# Reading a Helical Surface: Lessons from a Minibinder

How does a small protein hold on to a surface that is greasy along its middle and charged along its edges? The target, a DUF4164 domain-containing protein from Rhodospirillales, poses that problem. Its helices present nonpolar residues such as Ile4, Met8, Ile15, Leu56, Ile60 and Leu63, with Glu19, Arg32, Lys55 and Arg62 close by. A binder must cover the first group without leaving the second poorly matched.

The structures and binding effects discussed here are all computed; none has been measured.

Target sequence: MERINGAMERLEQAIARLESAAESGEPSDELRAELAQARRDYAELSKVTGEIGEKLNNAIGRLKFVLDS

Starting binder sequence: MSKKEKIEEKKEAIEEMEEALEILDDLIESLSKNEERIEKIFQRYGDNFSDHGTNPELERLYEMLKNNREILIDRKVEAEEMLAEAEED

Structure prediction before any mutation:
């Protein structure tokens, strides 16, 4: 739960920084840097979503086995 | 597997599914909020992303968030259907 909440918060913060940079009219290099950070934070979150998907796969499989037994 | 073993296994699988669903709901909400913020960035500051390297990258990030959220919603529906079936059994 802490890891998942951390990943969500980091992505939200990266996107907020990207918006602030865009609003301030910062140069393209700064916008690109903030985009790159947001993509890295998304990659971390995507890994976490994959782990939850595996947990769901396992639970679904266990239920199917018991219900079909 | 004995009747008692089936009941315990079913209980454990339901608990595991419910735990995952709680996390899935949080993820879906977070992705939705992030998608909305990126849409606003496009609408309000799209000209600031007009160079070759930044506009396509922002659009790609948006699409990745949207696709992930759509996949998670499909998984949530599947899991909820399984829970309903298990509760009726």
């Amino acid at each position: 739960m802490e890891r998942i909440n951390g990943a969500m918060e980091r992505l939200e913060q990266a996107i907020a920084r990207l918006e602030s940079a865009a609003e301030s009219g910062e140069p393209s290099d700064e916008l690109r840097a903030e985009l790159a950070q947001a993509r890295r934070d998304y990659a971390e979150l995507s890994k976490v979503t994959g782990e939850i998907g595996e947990k769901l796969n396992n639970a679904i499989g266990r239920l199917k086995f018991v219900l079909d037994s | 597997m004995s009747k008692k073993e089936k009941i315990e296994e079913k209980k454990e699988a339901i608990e595991e599914m419910e735990e995952a669903l709680e996390i899935l709901d949080d993820l879906i909400e977070s992705l939705s909020k992030n998608e909305e913020r990126i849409e606003k960035i496009f609408q309000r500051y799209g000209d600031n992303f007009s160079d070759h390297g930044t506009n396509p990258e922002l659009e790609r990030l948006y699409e990745m968030l949207k696709n992930n959220r759509e996949i998670l919603i499909d998984r949530k529906v599947e899991a909820e259907e399984m829970l309903a079936e298990a509760e009726e059994d």

The binder is a minibinder whose two helices both face the target. In the starting model, helix 1 lays Ile23 and Leu27 against the nonpolar middle, while Glu9, Glu12 and Glu16 pair with target Arg62. Helix 2 adds Leu61, Leu65, Leu72 and Met82. Each variant below is built on the best design so far and compared with it.

## 1. E16D + E78I

What happens when an acid on helix 1 gets shorter and an acid on helix 2 becomes nonpolar?

Prediction: binding is unchanged. Glu16 starts with a salt bridge to target Arg62, a hydrogen bond to Asn58 and contacts with Lys55 and Ala59; Asp16 keeps only the salt bridge. Ile78 just grazes Ile60, which Glu78 had touched more firmly. Asp keeps the negative charge, which may be why the shorter side chain is tolerated. The best design so far stays as it was.

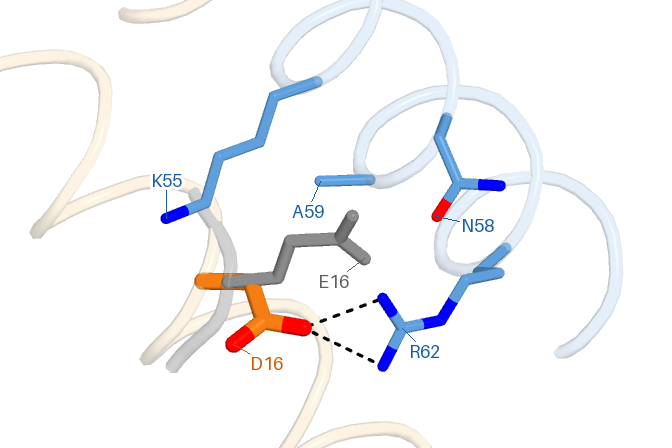
Close-up of E16D, with the old side chain gray, the new one orange and target residues Lys55, Asn58, Ala59 and Arg62 blue. Only one of the repeated predictions is pictured each time, with dashes for its possible hydrogen bonds; the text goes by what most predictions agree on, which may be fewer bonds.

## 2. Y45H + D51T

Near the end of helix 1, can histidine stand in for tyrosine while a neighboring acid becomes a small, neutral threonine?

Prediction: the calculation sees no real difference. His45 touches target Ala22 and Glu23, just as Tyr45 did, perhaps because both side chains are flat and aromatic. Asp51 gives up more: its hydrogen bond to Ser28 and salt bridge with Arg32 vanish, and Thr51 makes no lasting contact. Neither swap is kept.

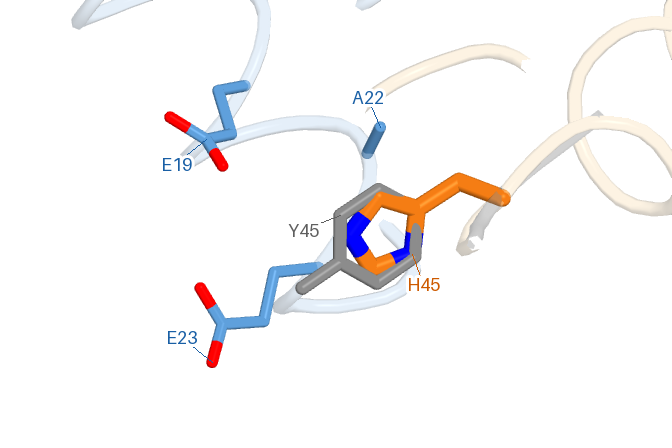
Close-up of Y45H with target residues Glu19, Ala22 and Glu23.

## 3. I14Y + R75E

Now a larger, aromatic residue enters helix 1, and a charge flips on helix 2. Does the surface object?

Prediction: binding is again unchanged. Tyr14 only brushes target Leu63, where Ile14 had packed. Glu75 loses the hydrogen bond to Asn57 and makes faint contact with Gly53 and Leu56. Elsewhere, the binder's Lys6 gains Val66 and its Met82 gains Leu67, which may offset the losses. The swaps are set aside.

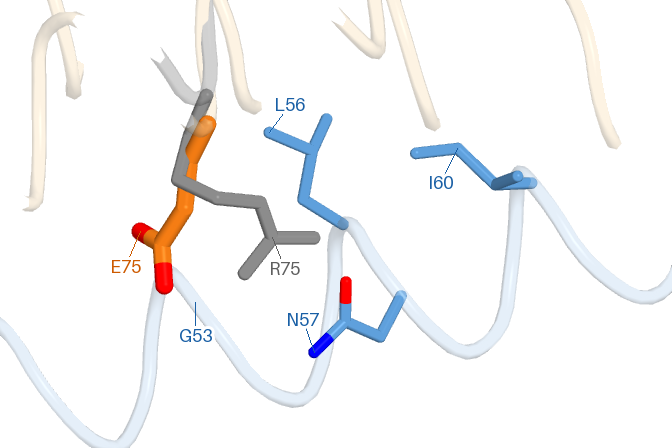
Close-up of R75E with target residues Gly53, Leu56, Asn57 and Ile60.

## 4. A13V + I38Y

Both swaps add bulk to helix 1. Is more side chain simply more grip?

Prediction: the effect is strongly negative. The binder shifts on the target. Val13 touches Ala59 and Arg62 but loses the Leu63 contact of Ala13, and Tyr38 meets Leu35 instead of Ile15. Ile14 also loses Leu63, and Glu16 loses Lys55 and Asn58. The added bulk may not fit the original placement, though the pair cannot show which swap is responsible. The earlier design stands.

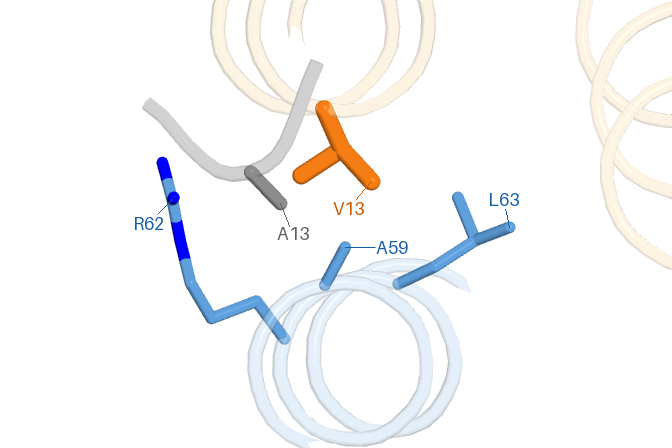
Close-up of A13V with target residues Ala59, Arg62 and Leu63.

## 5. E12I + L27S

Here helix 1 trades an acid for a nonpolar residue and a nonpolar residue for a small polar one. Which matters more?

Prediction: neither shows, as binding is unchanged overall. Glu12 had a salt bridge with target Arg62; Ile12 has no stable partner. Leu27 packed on Ile4, Met8, Leu45 and Thr49, whereas Ser27 lightly touches all but Leu45. Those losses would suggest a weaker design, so the contacts do not explain the result. Nothing is carried forward.

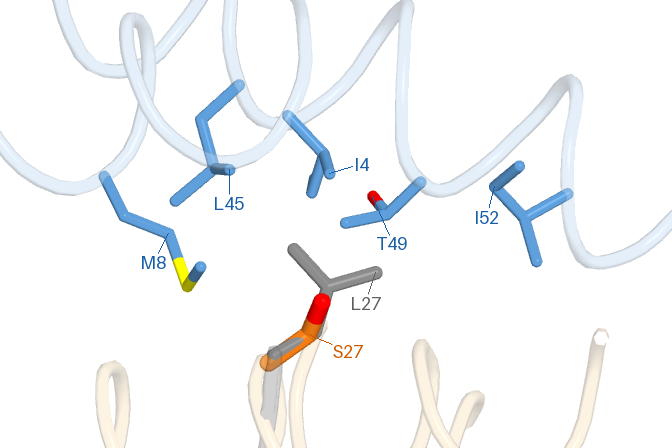
Close-up of L27S with target residues Ile4, Met8, Leu45, Thr49 and Ile52.

## 6. E9G + R37N

What if helix 1 loses two charged side chains at once, one acidic and one basic?

Prediction: there is no clear change. Glu9 had paired with target Arg62 and packed on Val66; Gly9, without a side chain, scarcely meets Val66. Arg37 had paired with Glu19 and covered Ile15 and Ala16, while Asn37 only skims Ile15. The binder's Arg44 now forms a salt bridge with Glu19, which may compensate in part by restoring a charge match. The best design so far is retained.

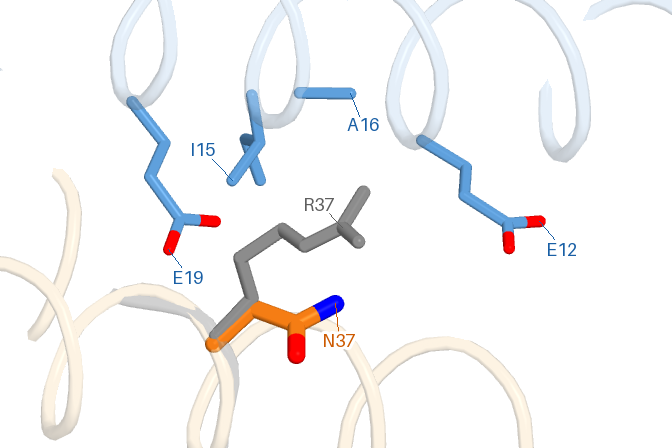
Close-up of R37N with target residues Glu12, Ile15, Ala16 and Glu19.

## 7. E16D + L58M

The shorter acid returns at position 16, this time with a nonpolar-for-nonpolar swap on helix 2. Does the new partner alter the answer?

Prediction: binding remains unchanged. Asp16 again keeps the salt bridge with target Arg62 and loses the other contacts of Glu16. Met58 holds on to Leu35 and adds Leu18, consistent with one nonpolar side chain replacing another. In exchange, the binder's Phe49 loses Leu18 and Thr54 loses Arg32. The swaps are not adopted.

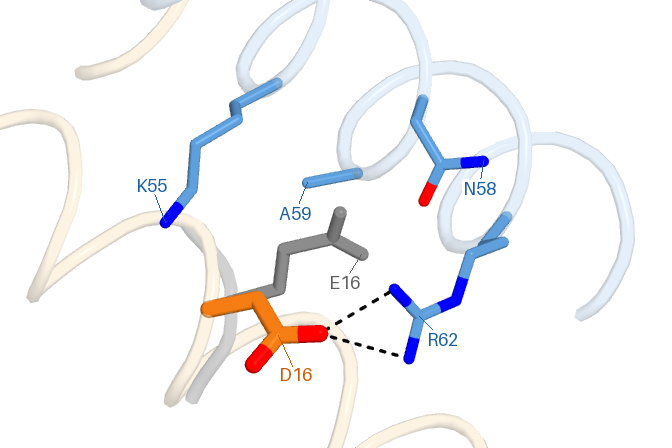
Close-up of E16D, from the variant with L58M, with target residues Lys55, Asn58, Ala59 and Arg62.

## 8. E12T + R37L

Must helix 1 carry charge at positions 12 and 37, or can a polar and a nonpolar residue do the work?

Prediction: the variant is neither favored nor disfavored by the calculation. Thr12 replaces the salt bridge of Glu12 with a hydrogen bond to the same target residue, Arg62. Leu37 still packs on Ile15, Ala16 and Glu19, but without Arg37's salt bridge to Glu19. Contact with nonpolar Ile15 and Ala16 may make up for the missing charge pair. The earlier design remains the reference.

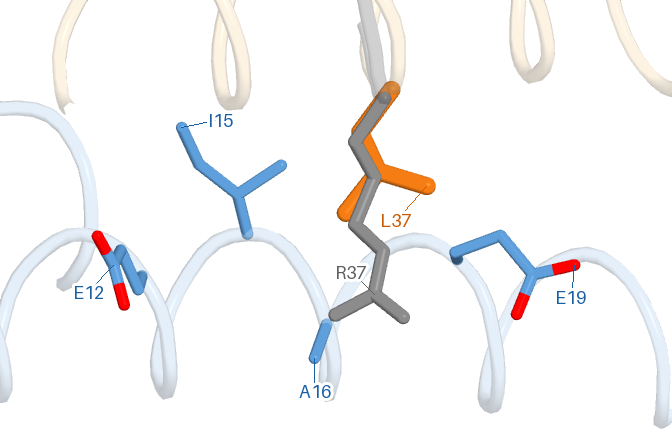
Close-up of R37L with target residues Glu12, Ile15, Ala16 and Glu19.

## 9. M82E + A86I

Toward the end of helix 2, one swap introduces a charge and the other adds nonpolar bulk. Do they balance?

Prediction: the variant is strongly disfavored by the calculation. Met82 had packed on target Ile60, Leu63 and Lys64, and Ala86 on Leu63. The model no longer places the variant reliably, so its new contacts cannot be read. A charged Glu82 is a plausible poor match for Ile60 and Leu63, but A86I is not cleared of blame. Both swaps are dropped.

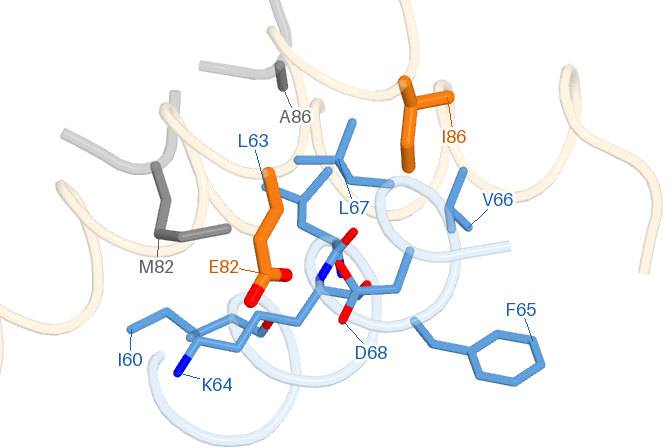
M82E and A86I, with the variant laid onto the earlier design's pose, near target residues Ile60, Leu63, Lys64, Phe65, Val66, Leu67 and Asp68.

## 10. R37K + A79R

One swap preserves a positive charge on helix 1; the other creates one on helix 2. Is either harmless?

Prediction: together they greatly reduce binding. Lys37 stays near target Ile15 and Glu19 but loses Arg37's salt bridge and its contact with Ala16. Ala79 had just brushed Leu56; Arg79 packs on both Leu56 and Ile60. Bringing charge to those nonpolar residues may be costly, although the two swaps are not separated. The best design so far is untouched.

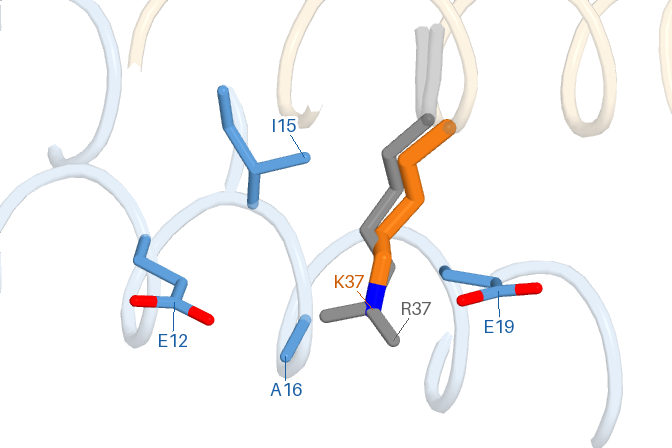
Close-up of R37K with target residues Glu12, Ile15, Ala16 and Glu19.

## 11. L58K + A79K

Suppose helix 2 receives two lysines in place of nonpolar residues. Can the target accommodate them?

Prediction: a large negative effect. Leu58 had packed on target Leu35, and Ala79 had lightly touched Leu56. With both lysines present, no trustworthy placement emerges, so there are no new contacts to interpret. Charge beside nonpolar Leu35 and Leu56 is a likely problem, but the pair leaves their shares unknown. Neither lysine is kept.

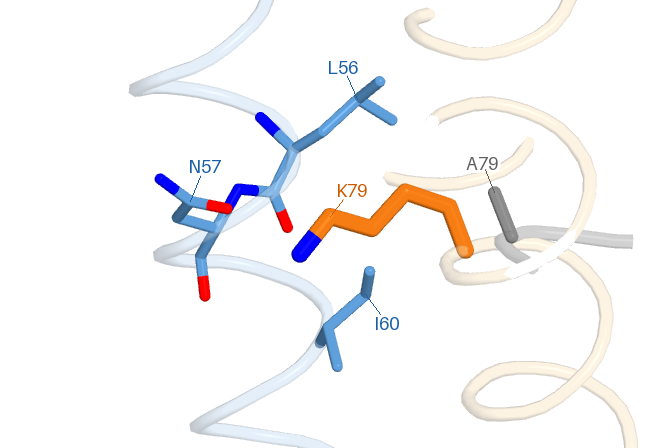
Close-up of A79K, with the variant laid onto the earlier design's pose, near target residues Leu56, Asn57 and Ile60.

## 12. S50A + T54L

Around the turn between the helices, two polar residues become nonpolar. Is that useful, or merely greasier?

Prediction: binding is improved. Position 50 has no lasting target contact before or after. Thr54 had packed on Arg32 and Leu35; Leu54 packs on Arg32 and Leu31. The nonpolar side chain may suit Leu31, but S50A came along, so T54L cannot claim all the credit. Both swaps enter the best design so far.

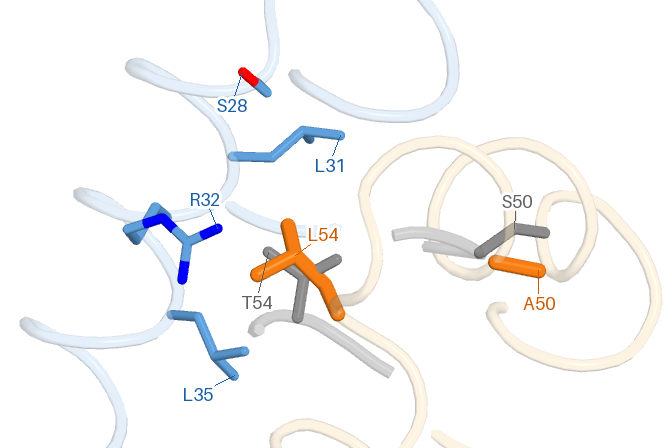
Close-up of T54L and S50A with target residues Ser28, Leu31, Arg32 and Leu35.

## 13. A13I + N48V

On the updated design, helix 1 gains a larger nonpolar residue at 13 and loses a polar one at 48. What does the exchange bring?

Prediction: the effect is positive. Ile13 keeps Ala13's contacts with target Arg62 and Leu63 and adds Ala59. Val48 gives up the hydrogen bond from Asn48's side chain to the backbone of Ala22. The binder's Leu21 and Leu24 now reach Leu56, while Glu9 and Glu12 lose their salt bridges with Arg62. Broader nonpolar contact may outweigh the lost polar links, with the credit shared between the swaps. Both are carried forward, alongside S50A and T54L.

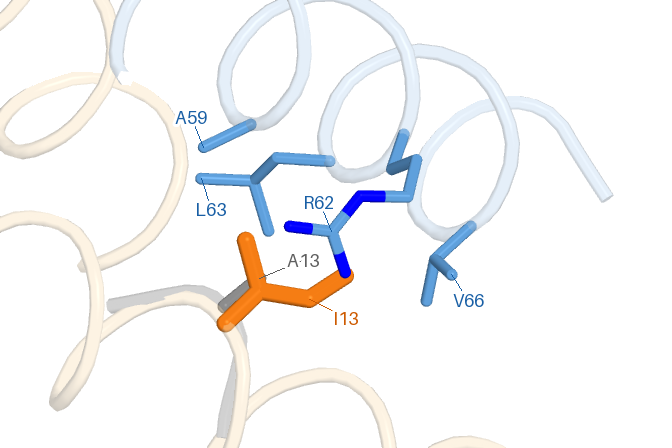
Close-up of A13I with target residues Ala59, Arg62, Leu63 and Val66.

## 14. I13K + L21K

What if two nonpolar positions on helix 1 now become lysines?

Prediction: binding is unchanged. Lys13 keeps target Ala59 and Arg62 but loses Leu63, and Lys21 loses Leu21's contact with Leu56. Glu16 gives up its salt bridge with Arg62, while Glu9 regains one. That renewed charge pair may offset some of the loss. The best design so far keeps Ile13 and Leu21.

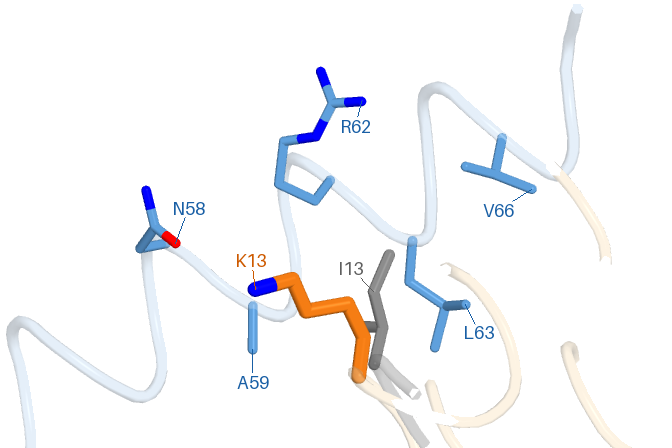
Close-up of I13K with target residues Asn58, Ala59, Arg62, Leu63 and Val66.

## 15. K4E + R75Y

Helix 1 reverses a charge near its start, and helix 2 exchanges a charge for an aromatic ring. Does either register?

Prediction: no meaningful change appears. Position 4 lacks a lasting target contact with either residue. Tyr75 keeps Arg75's contact with Asn57 and adds Gly53, perhaps through its sizable ring. Meanwhile, the binder's Leu24 loses Leu56 and its Leu27 loses Ile52. Neither swap is retained.

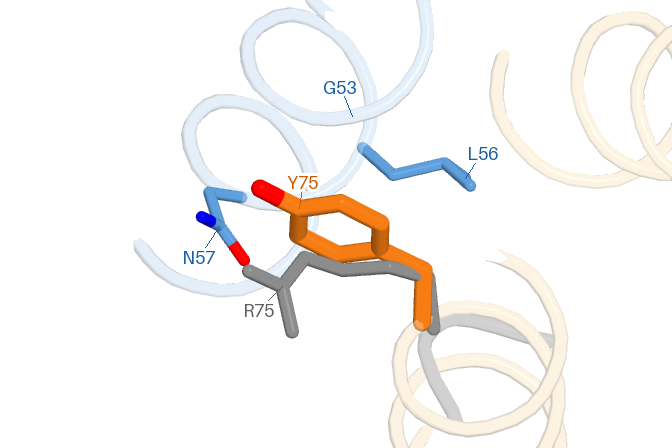
Close-up of R75Y with target residues Gly53, Leu56 and Asn57.

## 16. M17Y + R37M

Can helix 1 exchange a flexible nonpolar residue for an aromatic one while also giving up a positive charge?

Prediction: binding is reduced. Met17 packs on target Leu56, Ala59 and Leu63; Tyr17 trades Leu63 for Ile60. Met37 retains Ile15 and Ala16 but cannot form Arg37's salt bridge with Glu19. Tyrosine's polar group may suit this nonpolar patch less well, but the swaps are not isolated. The best design so far is unchanged.

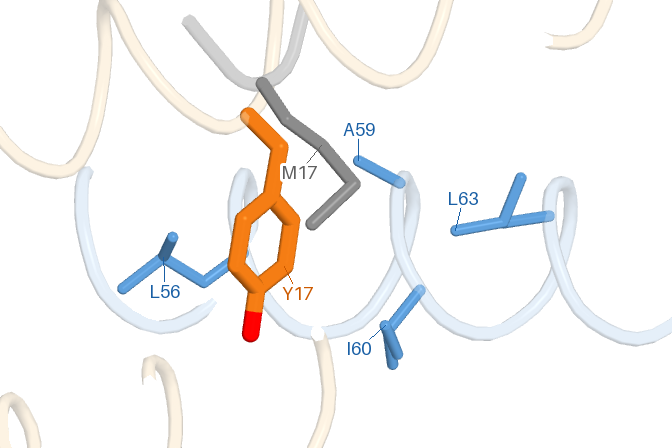
Close-up of M17Y with target residues Leu56, Ala59, Ile60 and Leu63.

## What this target wants

The overall best is the variant from question 13, carrying A13I, N48V, S50A and T54L. Its binding is predicted to be better than that of the starting design.

Final binder sequence: MSKKEKIEEKKEIIEEMEEALEILDDLIESLSKNEERIEKIFQRYGDVFADHGLNPELERLYEMLKNNREILIDRKVEAEEMLAEAEED

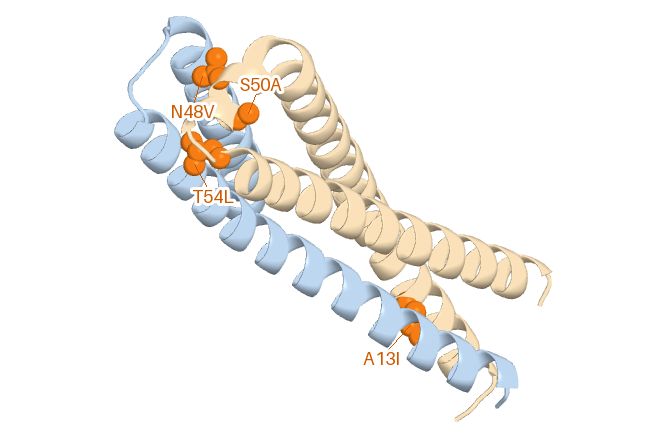
The whole final complex, with the target pale blue, the binder pale orange and the side chains that differ from the start shown as orange spheres.

The predictions favor a binder that covers the nonpolar surface with both helices. On helix 1, Ile13, Met17, Leu21, Ile23, Leu24 and Leu27 form much of that cover; on helix 2, Leu54, Leu61, Leu65, Leu72 and Met82 extend it. Nonpolar residues at 13 and 54 belong to the improved pairs, although their separate contributions remain unknown. Nor is 13 a simple rule: valine appears in a strongly disfavored pair, and lysine in a neutral one.

Charge has a supporting role. Glu16 and Arg37 match target Arg62 and Glu19, yet Asp16 is tolerated twice, and Asn37 and Leu37 each appear in neutral variants. Losing one charge pair therefore need not be costly in the model.

What should a designer avoid? The clearest caution concerns new charge on the nonpolar face of helix 2: the variants with Glu82, Lys58 or a basic residue at 79 all fare much worse, though always in pairs. Met58, by contrast, is tolerated. Extra bulk on helix 1 also deserves care, since the pairs containing Tyr38 or Tyr17 are disfavored. The safest reading is to preserve nonpolar cover, match charges at its edges, and test paired swaps separately before assigning credit.